# An antibody Fv against Marinomonas Protein Ves

The binder covers a surface of Marinomonas Protein Ves built from an exposed, largely nonpolar loop and the neighbouring strands, where hydrophobic side chains lie among charged ones. All structures here are generated by a model, and the binding effects are predicted from them, not measured.

Target: MPSLYRIISPTQYKRMPWKNGLGETLEIMRLEDAIGVRFRLSQASVVEEGEFSFFDGLQRTLVMLSGNGITLSHQSDETCHPLHVLNHALDQASFSGGDKTYATLTDGPIEDLNIMARQADTVAHVATHSSPMMLKSEANVALFAGLYAQSDCQIVINVAGRAPEVVSVLQDHTVHMLEEAELTLVSGNGIWITVTSTSKIC

Starting Fv: VH: EVHLVESGGALVKPGGSLKLSCAASGFDSDFHGMSWVRQTPDKRLEWVATIGYSGSSKYYPDSVKGQFTISRDNAKNTLYLQMSSLKSEDTAMYYCSIGDLDGKFYWGQGTSVTVSS VL: DVLMTQTPLSLPVSLGDQASISCKSSQSLLDSYGTPIFEWYLQKPGQSPKLLVYKISNRASGVPDRFSGSGSGTDFTLKISRVEAEDLGTYYCFQIYGNHLAFGGGTKLEIK

A model of the two together, with the target as the first chain:
């Protein structure tokens, strides 16, 4: 019987040093093909103000996990975009990786979750939750479906034909859903991520 | 502008080894896959290897699996192909290739490998 | 491995004719794991292959509008509405599927 889900612990995250040598990204999940990255879920610390790396062709969603605040300013070839101000945990911003993005810090370092999806053929839906909430995994048709635990979480997983399963998910762990199911976030804070192809399946 | 330059092609004897290089510029190779493709004397184009953006995922057709090893050095923007136990059917022009994230593929001019007694 | 069947293998024409080249793939671009990348290349003698069409129907820069690509799923076609001398050479179809690349066997477009 295939597993309904798996839990990825922070000790399993892949450390990816930055080119500038000043930090690292913890890669939680990736999907790639012969072109390159299709989807990437990662976390990192932003400890210095400065320009983010340029990722033309990728759409980014950044979720603040902890810290006192980060402000993102963006500039594309044609326009300047409004600032994104993230002052609280679970605040999020979505922007093109092809924008010139400069980060300033309100007070000290922050931790973030970064979701990248290839603009040409992929979309990521990112929803943050801090209360009891029902979620539906369509992992059998999605490229990825999962919950990142921003704090310790308790979830109940229901699938047709099986008894409900109560699962405790520690902070910074990721639940990767492998089958269609309903999830109830009973306690804690989490980030629900689904990634789908924008290419038609007929 | 994407620019790819292959090098390292040579005449080698059967059973020999050879390492090809591809210098890449004009893009951020940290997030692009890279591939080797060969064109045999009969003009057939054959996929030889693909490597993922981080360098850890490597893919080969059955015809060369266990014989060739693809690798990359992202600090140098360089792609490699280590070939071993070379046979006459490995004689070809070898191209490196990169696809952009909009789906358009770029190729170099190739480097020639000849396996002959 | 992805298998691509390109037909015809040889296509003799007179200048000014229409030409049509077919490519069939063993793996659909429409499934959930398919990447929607399908391209056509022209190789002239002594040259590297040159991109004509990418993403099924998009002409590359500098490619005349007499070239058109179409298709979906497993079946793809390149059409040339009026063949000119500069169009002679060998045409290849190309697809990726996940991390695999695949090429058709080639179609030689030549004068009758």
């Amino acid at each position: 019987m295939p597993s309904l889900y798996r839990i990825i612990s922070p000790t399993q995250y892949k450390r990816m040093p930055w080119k500038n040598g000043l930090g690292e990204t913890l890669e939680i999940m990736r999907l790639e093909d012969a072109i390159g990255v299709r989807f990437r879920l990662s976390q990192a610390s932003v400890v210095e103000e400065g320009e983010f790396s340029f990722f033309d062709g990728l759409q980014r969603t950044l979720v603040m996990l902890s810290g006192n605040g980060i402000t993102l300013s963006h500039q594309s070839d044609e326009t300047c975009h409004p600032l994104h101000v993230l002052n609280h945990a679970l605040d999020q911003a979505s922007f093109s990786g092809g924008d010139k993005t400069y980060a300033t810090l309100t007070d000290g370092p922050i931790e973030d979750l970064n979701i990248m999806a290839r603009q040409a053929d992929t979309v990521a839906h990112v929803a943050t939750h801090s209360s009891p909430m029902m979620l539906k995994s369509e992992a059998n048709v999605a490229l990825f479906a999962g919950l990142y635990a921003q704090s310790d979480c308790q979830i109940v997983i229901n699938v047709a034909g099986r008894a409900p399963e109560v699962v405790s998910v520690l902070q910074d762990h990721t639940v990767h859903m492998l089958e269609e199911a309903e999830l109830t976030l009973v306690s804690g804070n989490g980030i629900w991520i689904t990634v789908t192809s924008t290419s038609k399946i007929c | 502008e994407v620019h790819l330059v292959e090098s390292g092609g040579a005449l080698v004897k059967p059973g020999g080894s050879l390492k090809l290089s591809c210098a890449a510029s004009g893009f951020d190779s940290d997030f692009h896959g890279m591939s080797w493709v060969r064109q045999t004397p009969d003009k057939r184009l054959e996929w030889v290897a693909t490597i993922g953006y981080s360098g850890s995922s490597k893919y080969y057709p059955d015809s060369v699996k266990g014989q060739f090893t693809i690798s990359r050095d992202n600090a140098k923007n360089t792609l490699y192909l280590q070939m071993s136990s070379l046979k006459s059917e490995d004689t070809a022009m070898y191209y490196c290739s990169i696809g952009d994230l909009d789906g358009k593929f770029y190729w170099g001019q190739g480097t020639s490998v000849t396996v002959s007694s | 491995d992805v298998l691509m069947t390109q037909t015809p293998l040889s296509l003799p024409v007179s200048l000014g004719d229409q030409a049509s080249i077919s490519c069939k793939s063993s793996q659909s671009l429409l499934d959930s794991y398919g990447t929607p990348i399908f391209e056509w290349y022209l190789q002239k003698p002594g040259q590297s292959p040159k991109l004509l069409v990418y993403k099924i129907s998009n002409r590359a820069s500098g490619v005349p509008d007499r070239f058109s690509g179409s298709g979906s799923g497993t079946d793809f076609t390149l059409k040339i509405s009026r063949v000119e001398a500069e169009d002679l050479g060998t045409y290849y179809c190309f697809q990726i599927y996940g991390n695999h690349l695949a090429f058709g066997g080639g179609t030689k477009l030549e004068i009758k």

Binder residues are marked HC (heavy chain) or LC (light chain), and unmarked residues belong to the target. Numbering is sequential along each chain, not by an antibody scheme.

At the outset, both chains clasp the Ala34–Ile35 loop. CDR-H1 reaches Val37 and Phe55, CDR-H2 faces Glu27, Arg30 and Glu32, and CDR-H3 lies over Gly57, Leu58 and Arg118. Each variant is compared with the working design, the best so far.

## The light-chain edge and the Ala34 loop

The first variant combines LC L30F, S32D and L101T, and the modelled interaction gets weaker. In CDR-L1, LC Phe30 rests against Ile201, which leucine only grazed, while LC Asp32 trades glancing contacts with Leu143 and Ile201 for one with Ser199. In CDR-L3, LC Thr101 loses a faint touch on Ala34. These small shifts do not explain the decline.

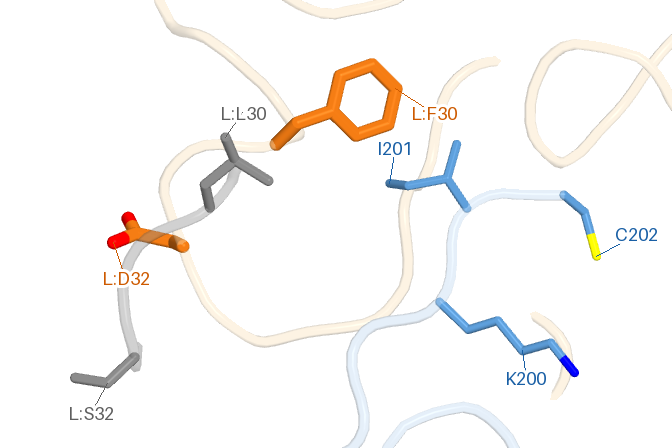
LC L30F and S32D near Lys200, Ile201 and Cys202, with old side chains gray, new ones orange and target residues blue. Dashes in these pictures mark polar contacts in a single prediction; the description keeps to bonds found in a majority of the models.

HC G33A, in CDR-H1, is predicted to strengthen binding and is carried forward. The backbone hydrogen bond to Ile35 survives, and the new methyl group meets Ala34, which HC Thr50 now leaves. Alanine probably fills a small gap, and may also restrain the backbone more than glycine does.

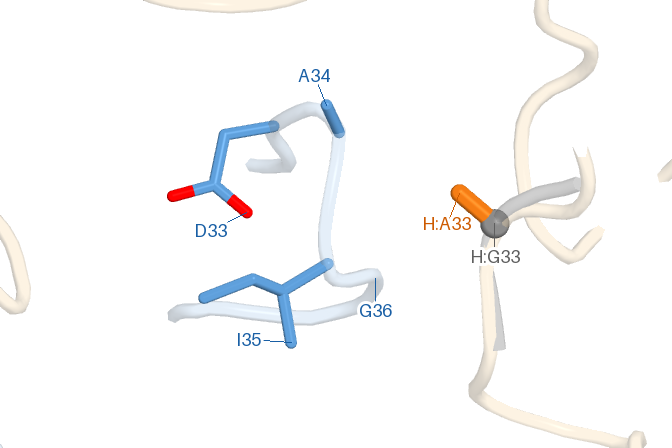
HC G33A beside Asp33, Ala34, Ile35 and Gly36.

Together, HC A33V, D100W and D102I score far below the working design. The model cannot place this Fv reliably, so there are no new contacts to read. The two CDR-H3 aspartates only brushed Ile35 and Ala120. Branched valine or bulky tryptophan could crowd the target loop, but neither is tested alone.

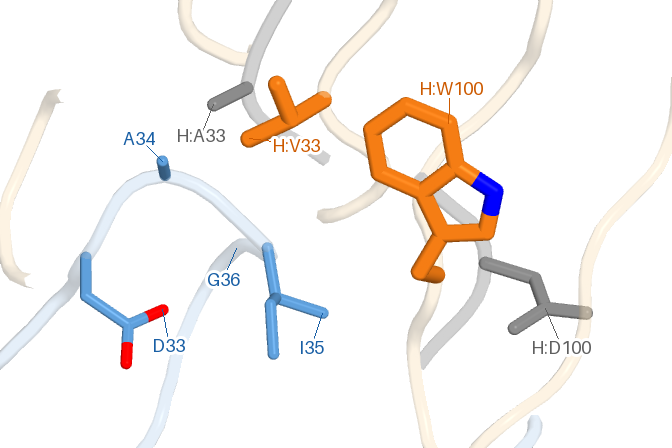
HC A33V and D100W near Asp33, Ala34, Ile35 and Gly36.

With HC L101V and LC L101M, a weaker binder is expected. HC Leu101 spanned Gly57, Leu58 and Arg118, whereas valine reaches only Gly57. LC Met101 skims Ala34 just as leucine did, though LC Ile96 loses Ile35. The shortened CDR-H3 side chain is the likelier cause.

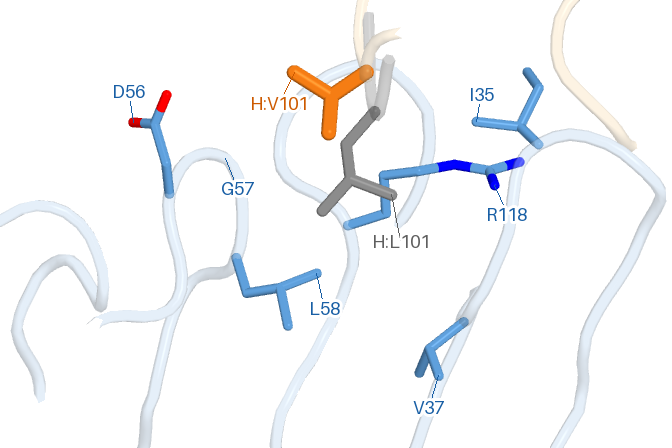
HC L101V facing Gly57, Leu58 and Arg118.

## The polar rim

HC S56Y and S57E with LC Y33Q leave predicted binding essentially unchanged, and are not kept. In CDR-H2, HC Tyr56 exchanges a hydrogen bond to Arg30 for contact with Lys14 and a bond to the Arg15 backbone. HC Glu57 gives up a bond to Glu32 and forms salt bridges with Lys14 and Arg30. In CDR-L1, LC Gln33 keeps the backbone bond to Arg38 but loses Ser197 and Leu143. Gains and losses may cancel.

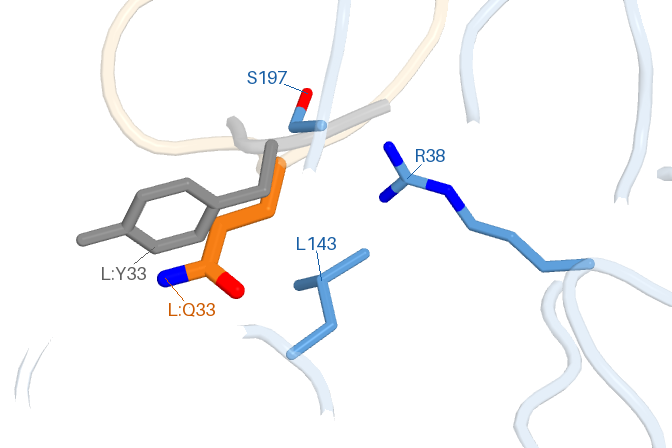
LC Y33Q beside Arg38, Leu143 and Ser197.

The modelled interaction weakens when HC S56Y is joined by LC Y33S and N99Y. HC Tyr56 now leans on Lys14 and Arg30, without serine's hydrogen bond. LC Tyr99 retains Asp33 and adds Glu32, including a bond to its backbone. LC Ser33 keeps its backbone bonds and adds another bond to Arg38, but no longer covers Leu143. Exposed hydrogen bonds compete with water, so they may be poor compensation for that nonpolar contact.

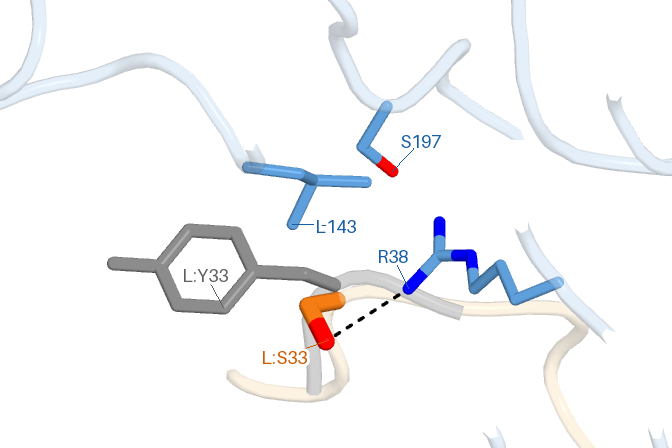
LC Y33S beside Arg38, Leu143 and Ser197.

## The Leu58 and Phe55 patches

A variant carrying HC S57N, HC L101Y and LC P36Y scores above the working design and replaces it. HC Asn57 preserves the hydrogen bond to Glu32. HC Tyr101 covers Gly57, Leu58 and Arg118, as leucine did, and extends to Asp56. In CDR-L1, LC Tyr36 lies along Ser199, Lys200 and Ile201, a stretch proline hardly reached. Both rings add contact surface, and this variant cannot divide the credit.

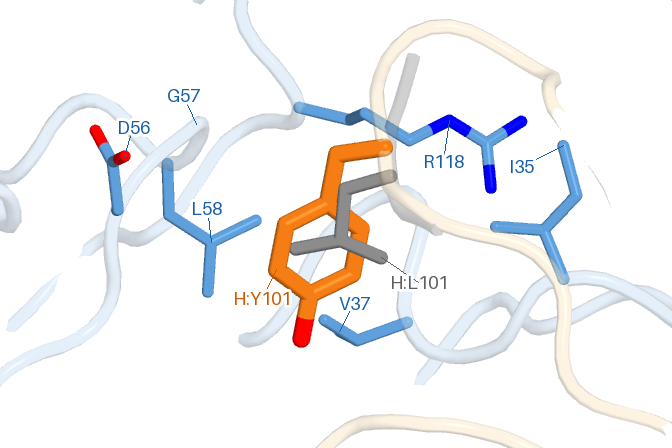
HC L101Y among Val37, Asp56, Gly57, Leu58 and Arg118.

Adding HC F31L and N57E makes the modelled interaction stronger, and both are kept. In CDR-H1, HC Leu31 holds phenylalanine's backbone bond to Val37 and its contacts with Val37, Arg40, Phe55 and Met116, shedding only Leu58. HC Glu57 loses the Glu32 bond and sits loosely near Lys14, Arg30 and Glu32. Meanwhile HC Tyr53 settles against Met16 and Glu27. The smaller leucine may let the heavy chain seat better, or glutamate may suit the nearby positive charges.

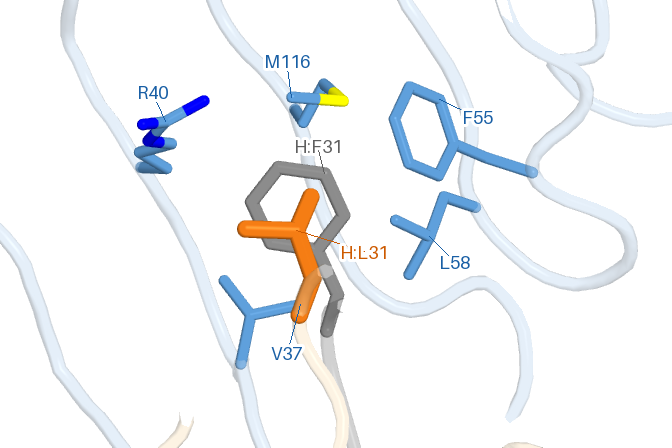
HC F31L among Val37, Arg40, Phe55, Leu58 and Met116.

Reverting with HC E57N and Y101L is predicted to weaken binding. HC Asn57 recovers the Glu32 bond, but HC Leu101 misses Val37, which the tyrosine touches in the working design. HC Leu31 also loses Met116, and a salt bridge between HC Asp28 and Lys19 disappears.

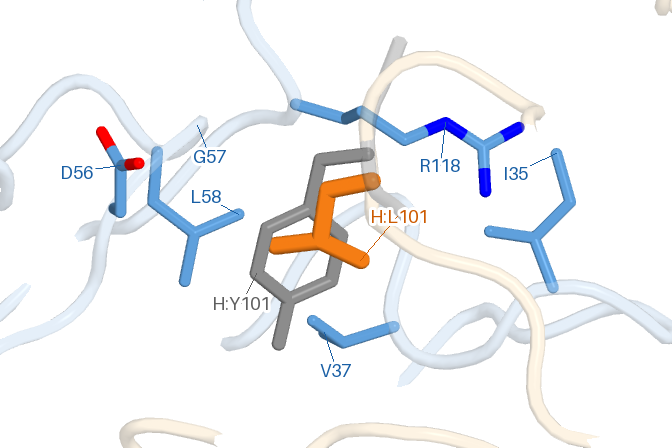
HC Y101L near Val37, Gly57, Leu58 and Arg118.

HC Y101L alone also scores below the working design. Leucine again keeps Gly57, Leu58 and Arg118 without Val37, and HC Tyr53 packs less against Glu27. This isolates a preference for tyrosine, plausibly because its broad ring covers the nonpolar patch and the flank of Arg118 more fully.

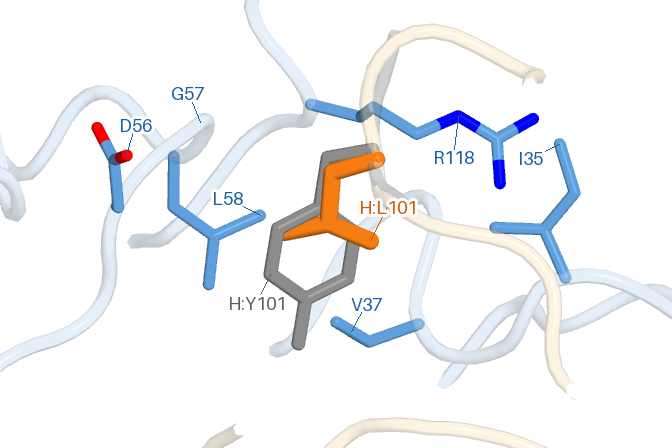
HC Y101L facing Val37, Gly57, Leu58 and Arg118.

HC L31T gives what is expected to be a weaker binder. Threonine retains Val37, backbone bond included, and Phe55, and picks up Leu58, but loses Arg40 and Met116. HC Tyr53 slips from its packing against Met16 and Glu27, and the Lys19 salt bridge goes. A short, polar side chain seems to underfill this site.

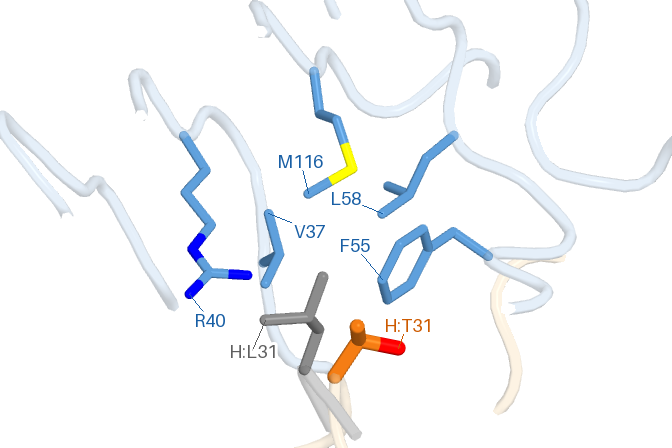
HC L31T among Val37, Arg40, Phe55, Leu58 and Met116.

Under HC L31M, HC Y101I and LC G34Q, the modelled interaction gets much weaker. HC Met31 keeps leucine's contacts except Met116. HC Ile101 touches only Asp56 and Gly57, abandoning Val37, Leu58 and Arg118. LC Gln34, in CDR-L1, grazes Arg38 as glycine did, but not Ser199. Isoleucine echoes the earlier valine, suggesting that β-branched side chains lack the necessary reach, though neither appears alone.

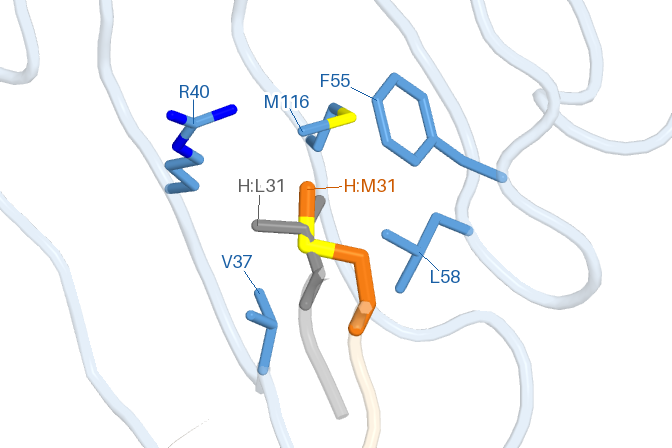
HC L31M among Val37, Arg40, Phe55, Leu58 and Met116.

## Around Ala34 and Ile35

HC Y101W with F105G, both in CDR-H3, is predicted to weaken binding sharply. Of tyrosine's partners, HC Trp101 keeps only Arg118, and HC Gly105 has no side chain to replace the ring against Ile35. Tryptophan may be too large, or removing phenylalanine may unsettle the whole loop.

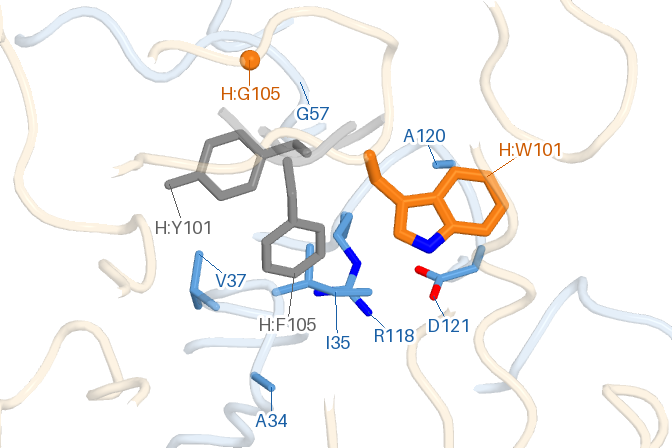
HC Y101W and F105G near Ile35, Val37, Gly57 and Arg118.

The single substitution LC L101W scores below the working design. Like leucine, tryptophan only just reaches Ala34, but its neighbours suffer: HC Ala33 loses Ala34, LC Ile96 loses Ile35, and LC Gly98 loses its backbone bond to Ala34. The bulky ring apparently distorts the cradle around the target loop.

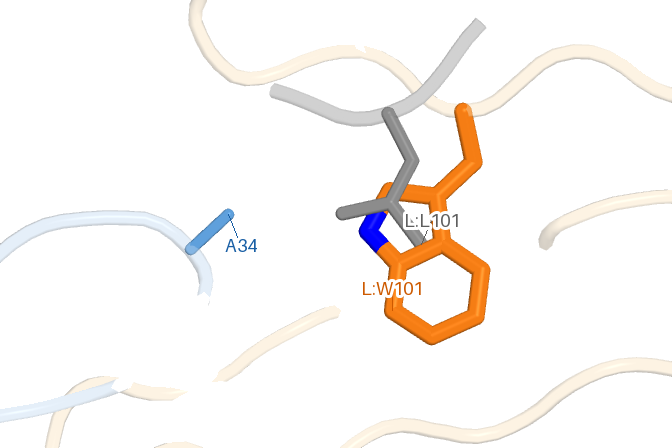
LC L101W beside Ala34.

HC A33G, HC Y101L and LC G98N together are expected to make a weaker binder. HC Gly33 keeps the Ile35 backbone bond but loses Ala34. In CDR-L3, LC Asn98 forfeits glycine's backbone bond to Ala34 and finds no lasting partner. HC Leu101 reaches all of tyrosine's partners this time, including Val37.

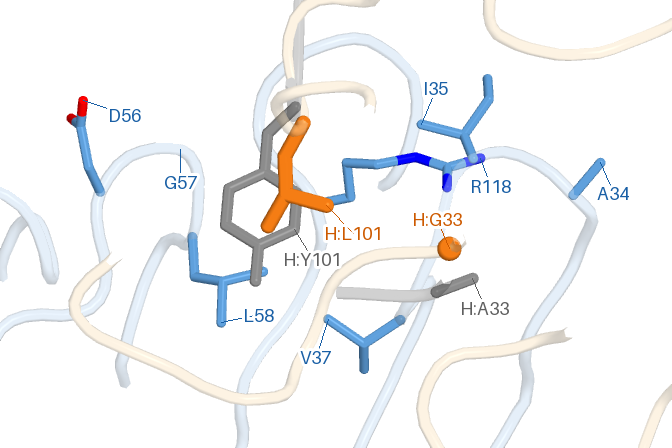
HC Y101L and A33G near Ala34, Ile35, Val37 and Leu58.

With just HC Y101L and LC G98N, the modelled interaction is again weaker. HC Leu101 still reaches Val37, and LC Asn98 again lacks the Ala34 bond. Glycine may permit a close approach that asparagine cannot. However, HC Y101L is unfavourable by itself, so the cost of LC G98N remains uncertain.

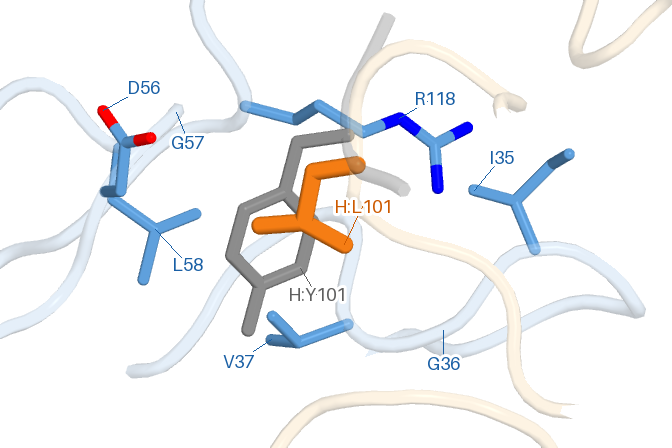
HC Y101L near Ile35, Val37, Gly57, Leu58 and Arg118.

## The complex as a whole

The best design carries HC F31L, G33A, S57E and L101Y with LC P36Y. It scores far above the starting Fv, and its interface is predicted with confidence.

Final Fv: VH: EVHLVESGGALVKPGGSLKLSCAASGFDSDLHAMSWVRQTPDKRLEWVATIGYSGSEKYYPDSVKGQFTISRDNAKNTLYLQMSSLKSEDTAMYYCSIGDYDGKFYWGQGTSVTVSS VL: DVLMTQTPLSLPVSLGDQASISCKSSQSLLDSYGTYIFEWYLQKPGQSPKLLVYKISNRASGVPDRFSGSGSGTDFTLKISRVEAEDLGTYYCFQIYGNHLAFGGGTKLEIK

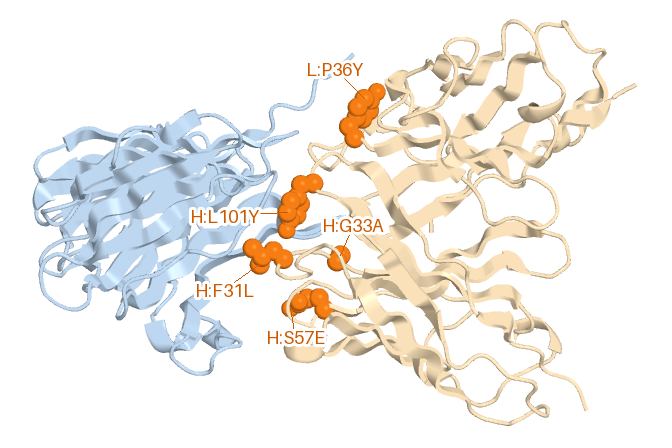
The final complex, with the target pale blue, the binder pale orange and side chains that differ from the start as orange spheres.

## What this target wants

The predictions favor a close, nonpolar cradle for Ala34 and Ile35, with backbone hydrogen bonds from HC Leu31, HC Ala33 and LC Gly98 to Val37, Ile35 and Ala34, respectively. Alanine is preferred to glycine at HC 33, while HC Phe105, LC Ile37 and LC Ile96 surround Ile35.

Beside that loop, they favor a medium hydrophobic side chain, leucine, at HC 31 to reach Arg40 and Met116, and tyrosine at HC 101 to span Val37, Leu58 and Arg118. HC Tyr53 supplies packing and hydrogen bonds around Glu27, Arg30 and Glu32, and LC Tyr33 covers Leu143. The case for HC Glu57 and LC Tyr36 is less firm, since neither is tested alone or shows a clear contact in the final model.

The modelled results argue against threonine at HC 31, leucine at HC 101 and tryptophan at LC 101. More tentatively, they discourage β-branched residues at HC 101, added bulk against the Ala34 loop, and trading nonpolar contact for extra polar bonds at the rim.